# Replacements in a minibinder against an Escherichia coli beta family protein

A tyrosine sits on a loop near the N-terminus of the target, a beta family protein from Escherichia coli, amid a largely hydrophobic surface with charged patches. The starting design, a 64-residue minibinder, meets this surface with three helices and their connecting loops. All structures and binding effects here are computed, and none is measured.

Target sequence: MKKFNYFPIMKTRDAELKAMSKLSSGVFDHIRPIYELTKSRKAKIAPDGDIHRRMLTIKDIQGERPFILDLTSNEKYINDQIRQLVDEKDGYYEWRYFINLYNHLNIIPMIH

Starting binder: QKEVEKMLLKHIEIASPELQKIVLEFQKRLGGNSSEPKVVTREMKEELRKHNSVFMKILLKLLQ

This is the structural model for those sequences.
């Protein structure tokens, strides 16, 4: 029985996600990534970035494999969406809503 | 690609005692009994971060 032996911490930046997308199942059998969600690059339709674009890329990389999801604490990569998700109000209601929105993914959410 | 993946797997297998302890705690929390929520904390993550740089350096070779 193989067990995963490592939990690499990945910010959801373009280079890191592209590198992860190149890994074979042989490597994924031994790791469980921790993705630190960041804003996407600014674009005309998302002038302050969009975390949902990063979630779509994670879905493409992970498929049905479980992963741990957290939020970045680096001010450089935070936008209003992330600020909403770290809000403690009502027992982290916005974070829990966000996780449920992606309930088709095998997300292990990080506890704040 | 094959060479980079071989380096990644070797790095994972040859973990320091400190890293092995942190990984074991994560595995315990994620693989606990099925009736309890799977919970990992930011503090546990920060302990892992101290050991993350080598994996990242090797991984990013895939982009060269």
């Amino acid at each position: 029985m193989k067990k995963f032996n490592y939990f690499p911490i990945m910010k959801t930046r373009d280079a890191e996600l592209k590198a992860m997308s190149k890994l074979s199942s042989g490597v994924f059998d031994h790791i469980r990534p921790i993705y630190e969600l960041t804003k996407s690059r600014k674009a005309k339709i998302a002038p302050d970035g969009d975390i949902h674009r990063r979630m779509l890329t994670i879905k493409d990389i992970q498929g049905e494999r479980p992963f741990i999801l957290d939020l970045t604490s680096n001010e450089k990569y935070i936008n209003d969406q992330i600020r909403q998700l770290v809000d403690e109000k009502d027992g982290y209601y916005e974070w829990r809503y966000f996780i449920n929105l992606y309930n088709h993914l095998n997300i292990i959410p990080m506890i704040h | 690609q094959k060479e980079v993946e071989k380096m990644l797997l070797k790095h994972i297998e040859i973990a320091s005692p400190e890293l092995q302890k942190i990984v074991l705690e994560f595995q315990k929390r994620l693989g606990g009994n099925s009736s309890e929520p799977k919970v990992v904390t930011r503090e546990m993550k920060e302990e892992l971060r101290k050991h993350n740089s080598v994996f990242m350096k090797i991984l990013l070779k895939l982009l060269q």

Each trial makes one replacement in the incumbent, the best design so far, and is judged against it.

## N52W

The binder's loop residue Asn52 packs on the target's Ile9 and hydrogen-bonds to its backbone. What does N52W do?

Predicted binding is about the same. Tryptophan only grazes the target's Tyr6 and Ile9, so the lost hydrogen bond seems dispensable or compensated elsewhere.

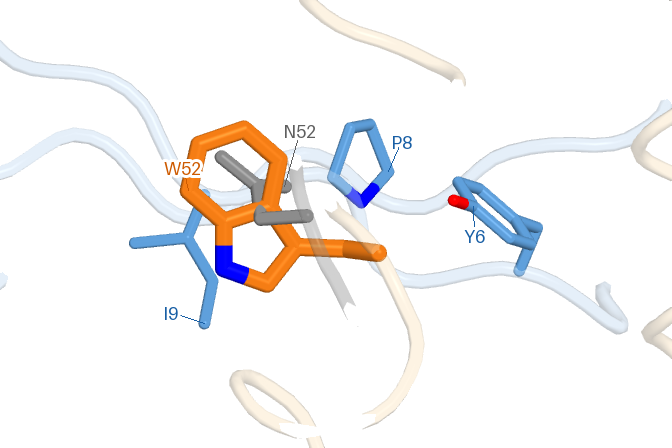
N52W is shown beside Tyr6, Pro8 and Ile9, with the old side chain gray, the new one orange and target residues blue. Only one of the repeated predictions is pictured each time, with dashes for its possible hydrogen bonds; the discussion ignores those that don't recur across predictions.

## F55W

Phe55, in the binder's third helix, rests on the target's Tyr6, Pro8 and Ile31. How does F55W compare?

Predicted affinity hardly moves. Tryptophan keeps those contacts and reaches the target's Met20, suggesting room for a larger ring but no reward for it.

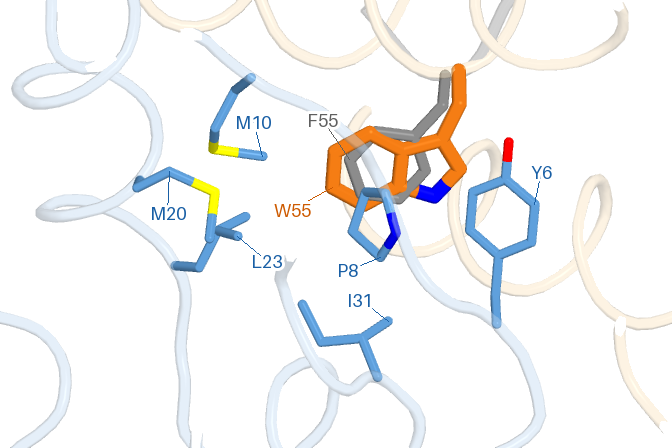
F55W is shown with the target's Tyr6, Pro8, Met20 and Ile31.

## V23K

In the binder's first helix, Val23 touches the target's Asn5 and Phe7. What follows from V23K?

Predicted binding is essentially unchanged. Lysine leaves Asn5 but still meets Phe7, perhaps through the hydrocarbon part of its side chain.

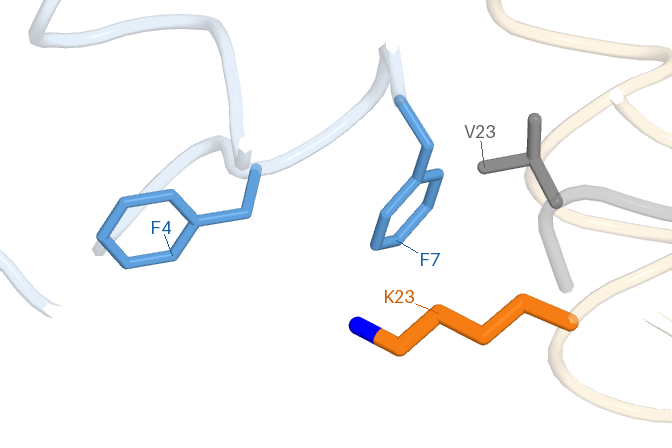
V23K is shown near the target's Phe4 and Phe7, with the old binder laid onto the new pose.

## I12L

Ile12, also in the binder's first helix, lies against the target's Tyr6. Does I12L matter?

The variant is expected to bind about as well. Leucine, similar in size and hydrophobicity, keeps the Tyr6 contact.

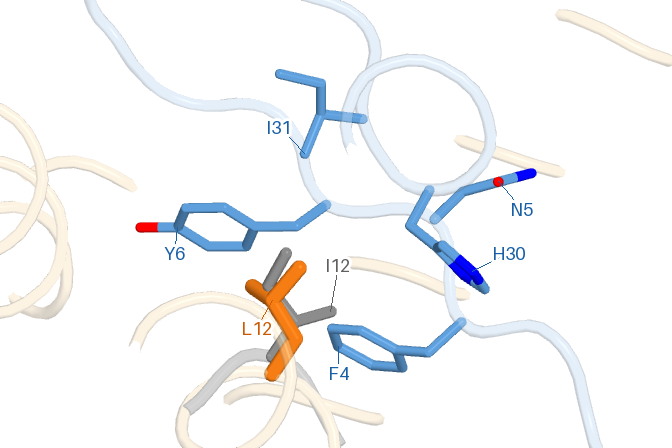
I12L is shown near the target's Tyr6, His30 and Ile31.

## L59V

Leu59, in the binder's third helix, contacts the target's Met10, Ala19, Met20 and Leu23. How does L59V fare?

Predicted binding is stronger, and this design becomes the incumbent. Valine retains only Ala19 and Leu23. Elsewhere, the binder's His11 gains the target's Tyr6 and Ile12 gains its His30, while the binder's Phe26 loses its contacts. The same shifts accompany the neutral N52W and V23K, so the contacts do not explain the gain.

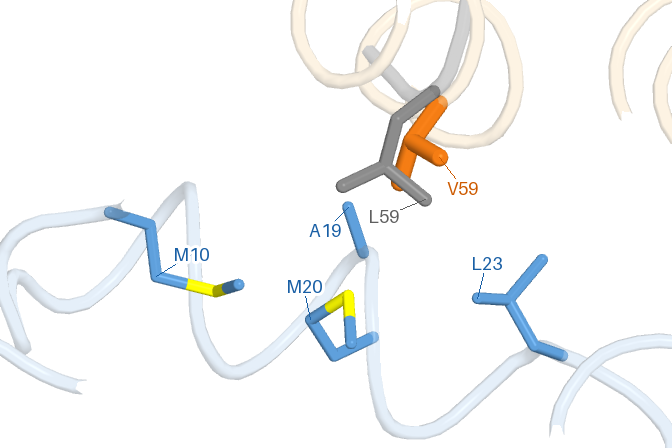
L59V is shown with the target's Met10, Ala19, Met20 and Leu23.

## E36Q

The binder's Glu36, in a loop, forms a salt bridge with the target's Arg32. What happens with E36Q?

Predicted affinity stays level. Glutamine hydrogen-bonds to the target's Asn5 and Arg32, which may substitute for the charge pairing.

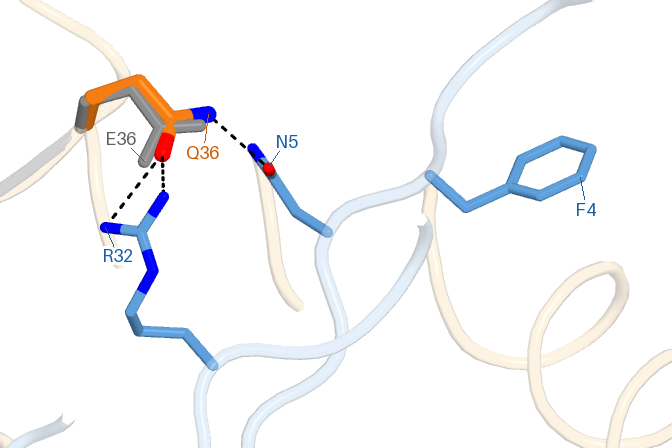
E36Q is shown with the target's Phe4, Asn5 and Arg32.

## E5Y

Early in the binder's first helix, Glu5 packs on the target's Ser24 and Val27 and hydrogen-bonds to the serine's side chain and backbone. What is the effect of E5Y?

It is predicted to weaken binding greatly. Tyrosine lies on the target's Gly26 and Val27 without the Ser24 bonds, and the binder's Leu9 and Ala15 lose the target's Val27 and Tyr6, respectively. The bulky ring may unseat this helix.

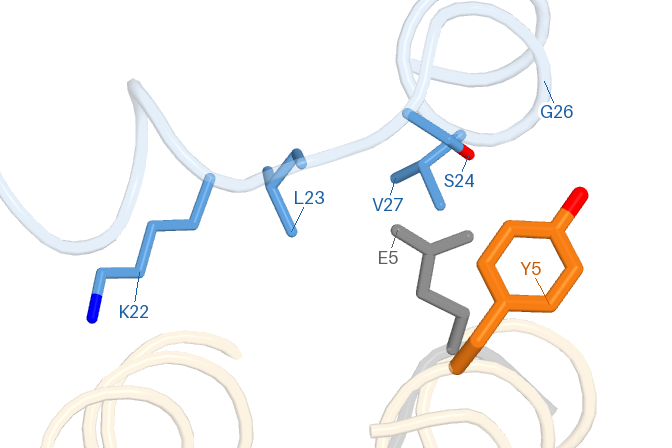
E5Y is shown near the target's Ser24, Gly26 and Val27.

## E36D

The binder's Glu36 still pairs with the target's Arg32. What does shortening it with E36D do?

Predicted binding holds steady. Aspartate preserves the salt bridge, so exact length appears unimportant here.

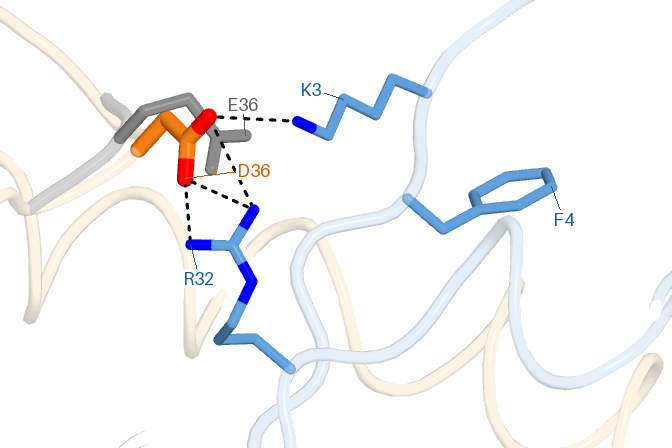
E36D is shown with the target's Lys3, Phe4 and Arg32.

## F55R

The binder's Phe55 covers the target's Tyr6, Pro8 and Ile31. How is F55R received?

The variant is expected to be a far weaker binder. No reliable pose emerges, so its contacts are unknown. A flexible, charged side chain probably suits this hydrophobic patch poorly.

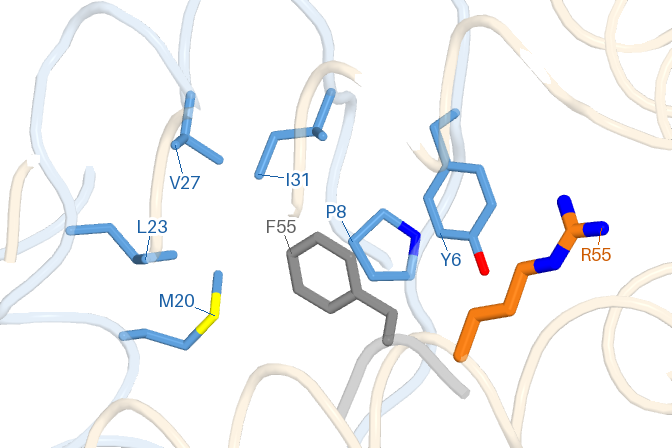
F55R is shown near the target's Tyr6, Pro8 and Ile31, with the variant laid onto the earlier design's pose.

## L62F

Near the end of the binder's third helix, Leu62 leans on the target's Lys22 and Leu23. What comes of L62F?

Predicted affinity is much the same. Phenylalanine finds no consistent partner, but the binder's Phe55 picks up the target's Leu23 and Val27, possibly offsetting the loss.

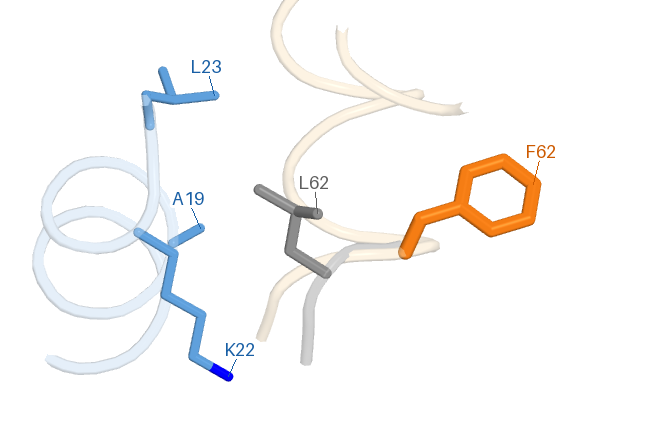
L62F is shown with the target's Ala19, Lys22 and Leu23.

## I12R

In the incumbent, the binder's Ile12 packs on the target's Tyr6, His30 and Ile31. How does I12R perform?

Predicted affinity is far lower. Arginine touches the target's Phe4 and His30, hydrogen-bonding to the former's backbone and to the histidine, but abandons Tyr6 and Ile31. Since leucine is tolerated, hydrophobic packing likely matters more here than added hydrogen bonds.

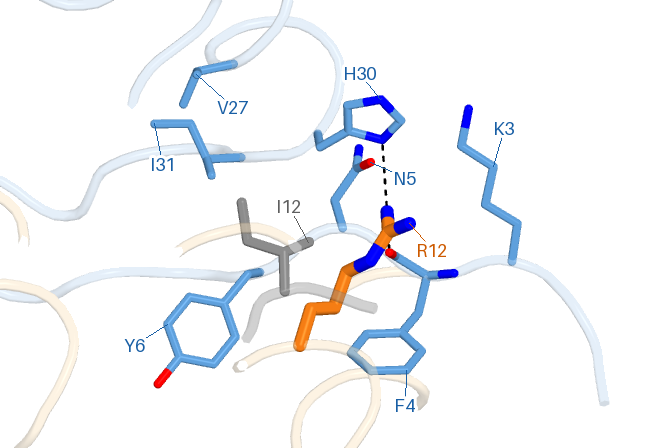
I12R is shown among the target's Phe4, Tyr6, His30 and Ile31.

## M56N

Met56, in the binder's third helix, packs against the target's Met10 and Glu16. What does M56N bring?

It is predicted to diminish binding. Asparagine keeps Met10 and hydrogen-bonds to the backbone of the target's Ile9, but loses Glu16, while the binder's His11 leaves the target's Tyr6. A short polar group probably fills this space less well than methionine.

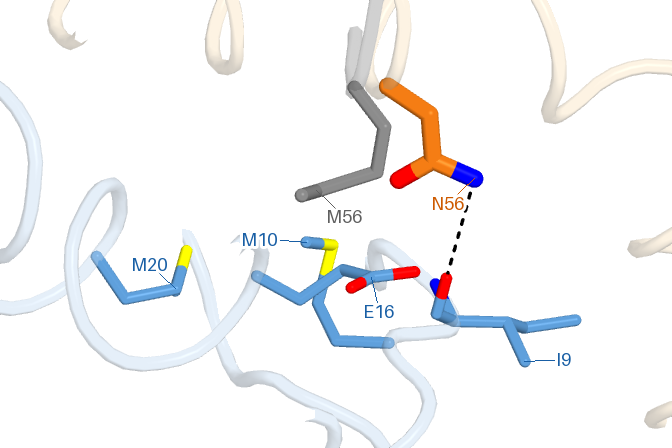
M56N is shown with the target's Ile9, Met10 and Glu16.

## F55I

The ring of the binder's Phe55 spans the target's Tyr6, Pro8 and Ile31. What results from F55I?

Predicted binding is weaker, though less severely than with arginine. Isoleucine reaches only Tyr6. Together with the tolerated tryptophan, this suggests that the patch needs a broad aromatic face as well as hydrophobicity.

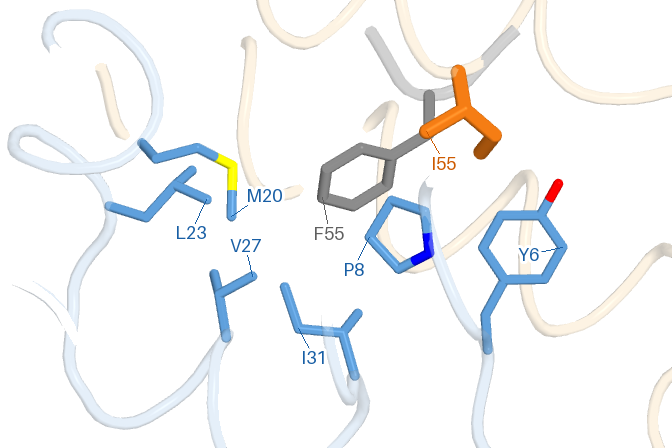
F55I is shown near the target's Tyr6, Pro8 and Ile31.

## R49H

Arg49, in the binder's second helix, touches the target's Ile9 and forms a salt bridge with the target's Glu36. Does R49H make a difference?

The replacement is predicted to leave binding about where it is. Histidine keeps Ile9 without the salt bridge, which apparently contributes little.

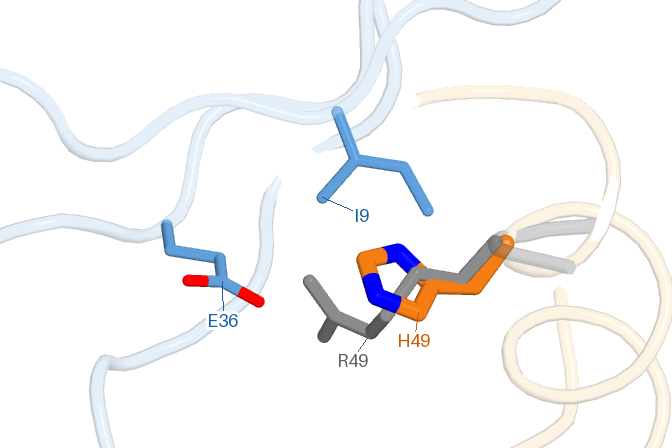
R49H is shown with the target's Ile9 and Glu36.

## K45E

Lys45, in the same binder helix, packs on the target's Ile34 and Met110 and forms salt bridges with the target's Glu36 and Asp70. What does the charge reversal K45E do?

Predicted affinity barely changes. Glutamate preserves the packing but sits close to both acids. Repulsion would be a reasonable expectation, though new contacts between the binder's first helix and the target's Phe4 may compensate.

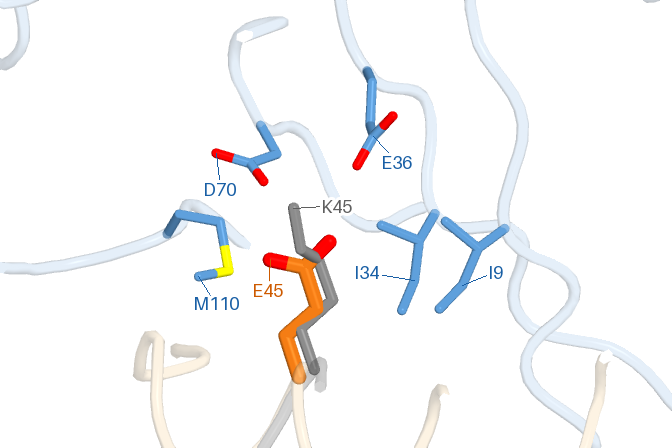
K45E is shown with the target's Ile34, Glu36, Asp70 and Met110.

## L19Q

Leu19, in the binder's first helix, rests on the target's Tyr6. How does L19Q turn out?

It is predicted to boost binding, and the design, now carrying L59V and L19Q, becomes the incumbent. Glutamine keeps Tyr6, packs on the target's Phe7 and hydrogen-bonds to that residue's backbone. The binder's Gln20 also gains a bond to the backbone of the target's Asn5. The amide likely helps by satisfying exposed loop backbone without sacrificing packing.

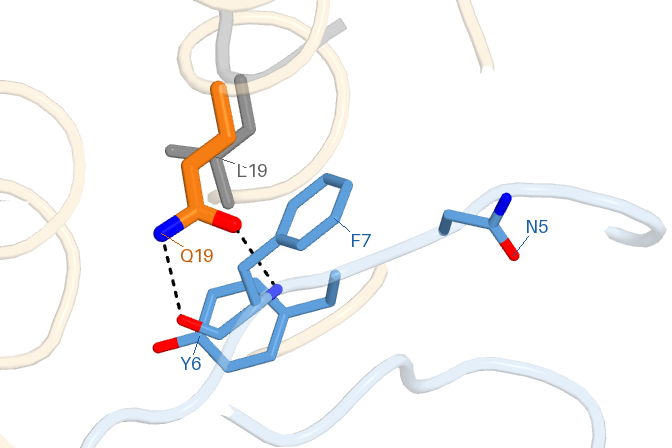
L19Q is shown with the target's Asn5, Tyr6 and Phe7.

## E5T

The binder's Glu5 hydrogen-bonds to the target's Ser24 and packs on its Val27. What is the result of E5T?

Predicted affinity is higher, and E5T joins the incumbent. Threonine merely brushes Ser24 and Val27, while the binder's Leu9 regains Val27. Both threonine and tyrosine give up the Ser24 bonds, so that loss alone is unlikely to explain tyrosine's result. A small side chain may simply let the helix settle.

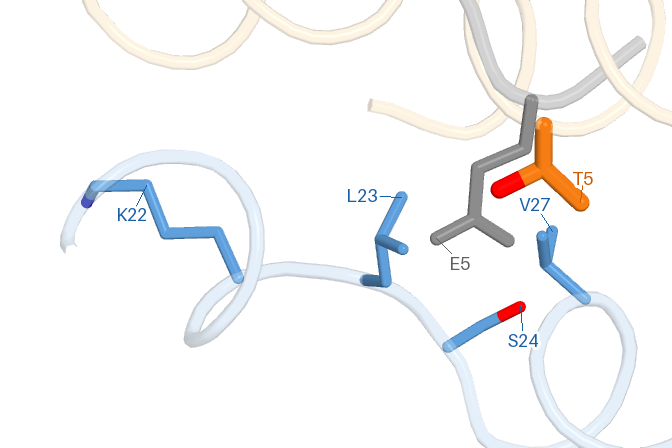
E5T is shown near the target's Ser24 and Val27.

## The resulting design

The best design carries E5T, L19Q and L59V. Its interface is modelled with confidence, and it is expected to be a far stronger binder than the starting design.

Final binder: QKEVTKMLLKHIEIASPEQQKIVLEFQKRLGGNSSEPKVVTREMKEELRKHNSVFMKIVLKLLQ

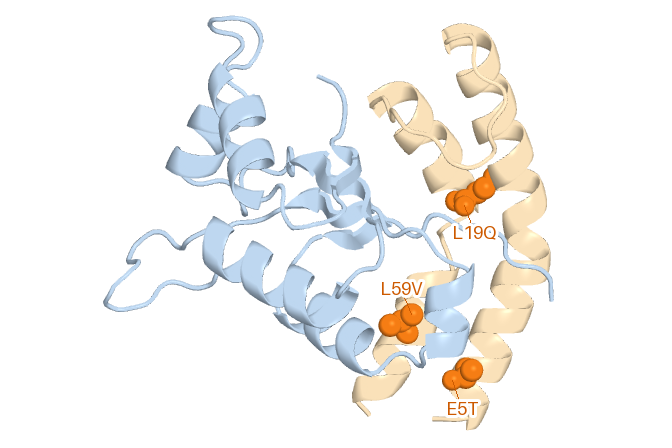
The whole final complex is shown with the target pale blue, the binder pale orange and the side chains that differ from the start as orange spheres.

## What this target wants

The predictions favor close packing around the target's Tyr6, Pro8 and Ile31, supplied by an aromatic ring at binder position 55 and isoleucine or leucine at 12. They prefer glutamine at binder position 19, where it can pair with the backbone of the target's Phe7. Along the binder's third helix, they favor methionine over asparagine at 56 and valine over leucine at 59. At binder position 5, small threonine does best.

The salt bridges from binder positions 36, 45 and 49 each appear replaceable, and positions 23, 52 and 62 tolerate the changes tried. The replacements to avoid, on these predictions, are arginine at 12 or 55, isoleucine at 55, asparagine at 56 and tyrosine at 5.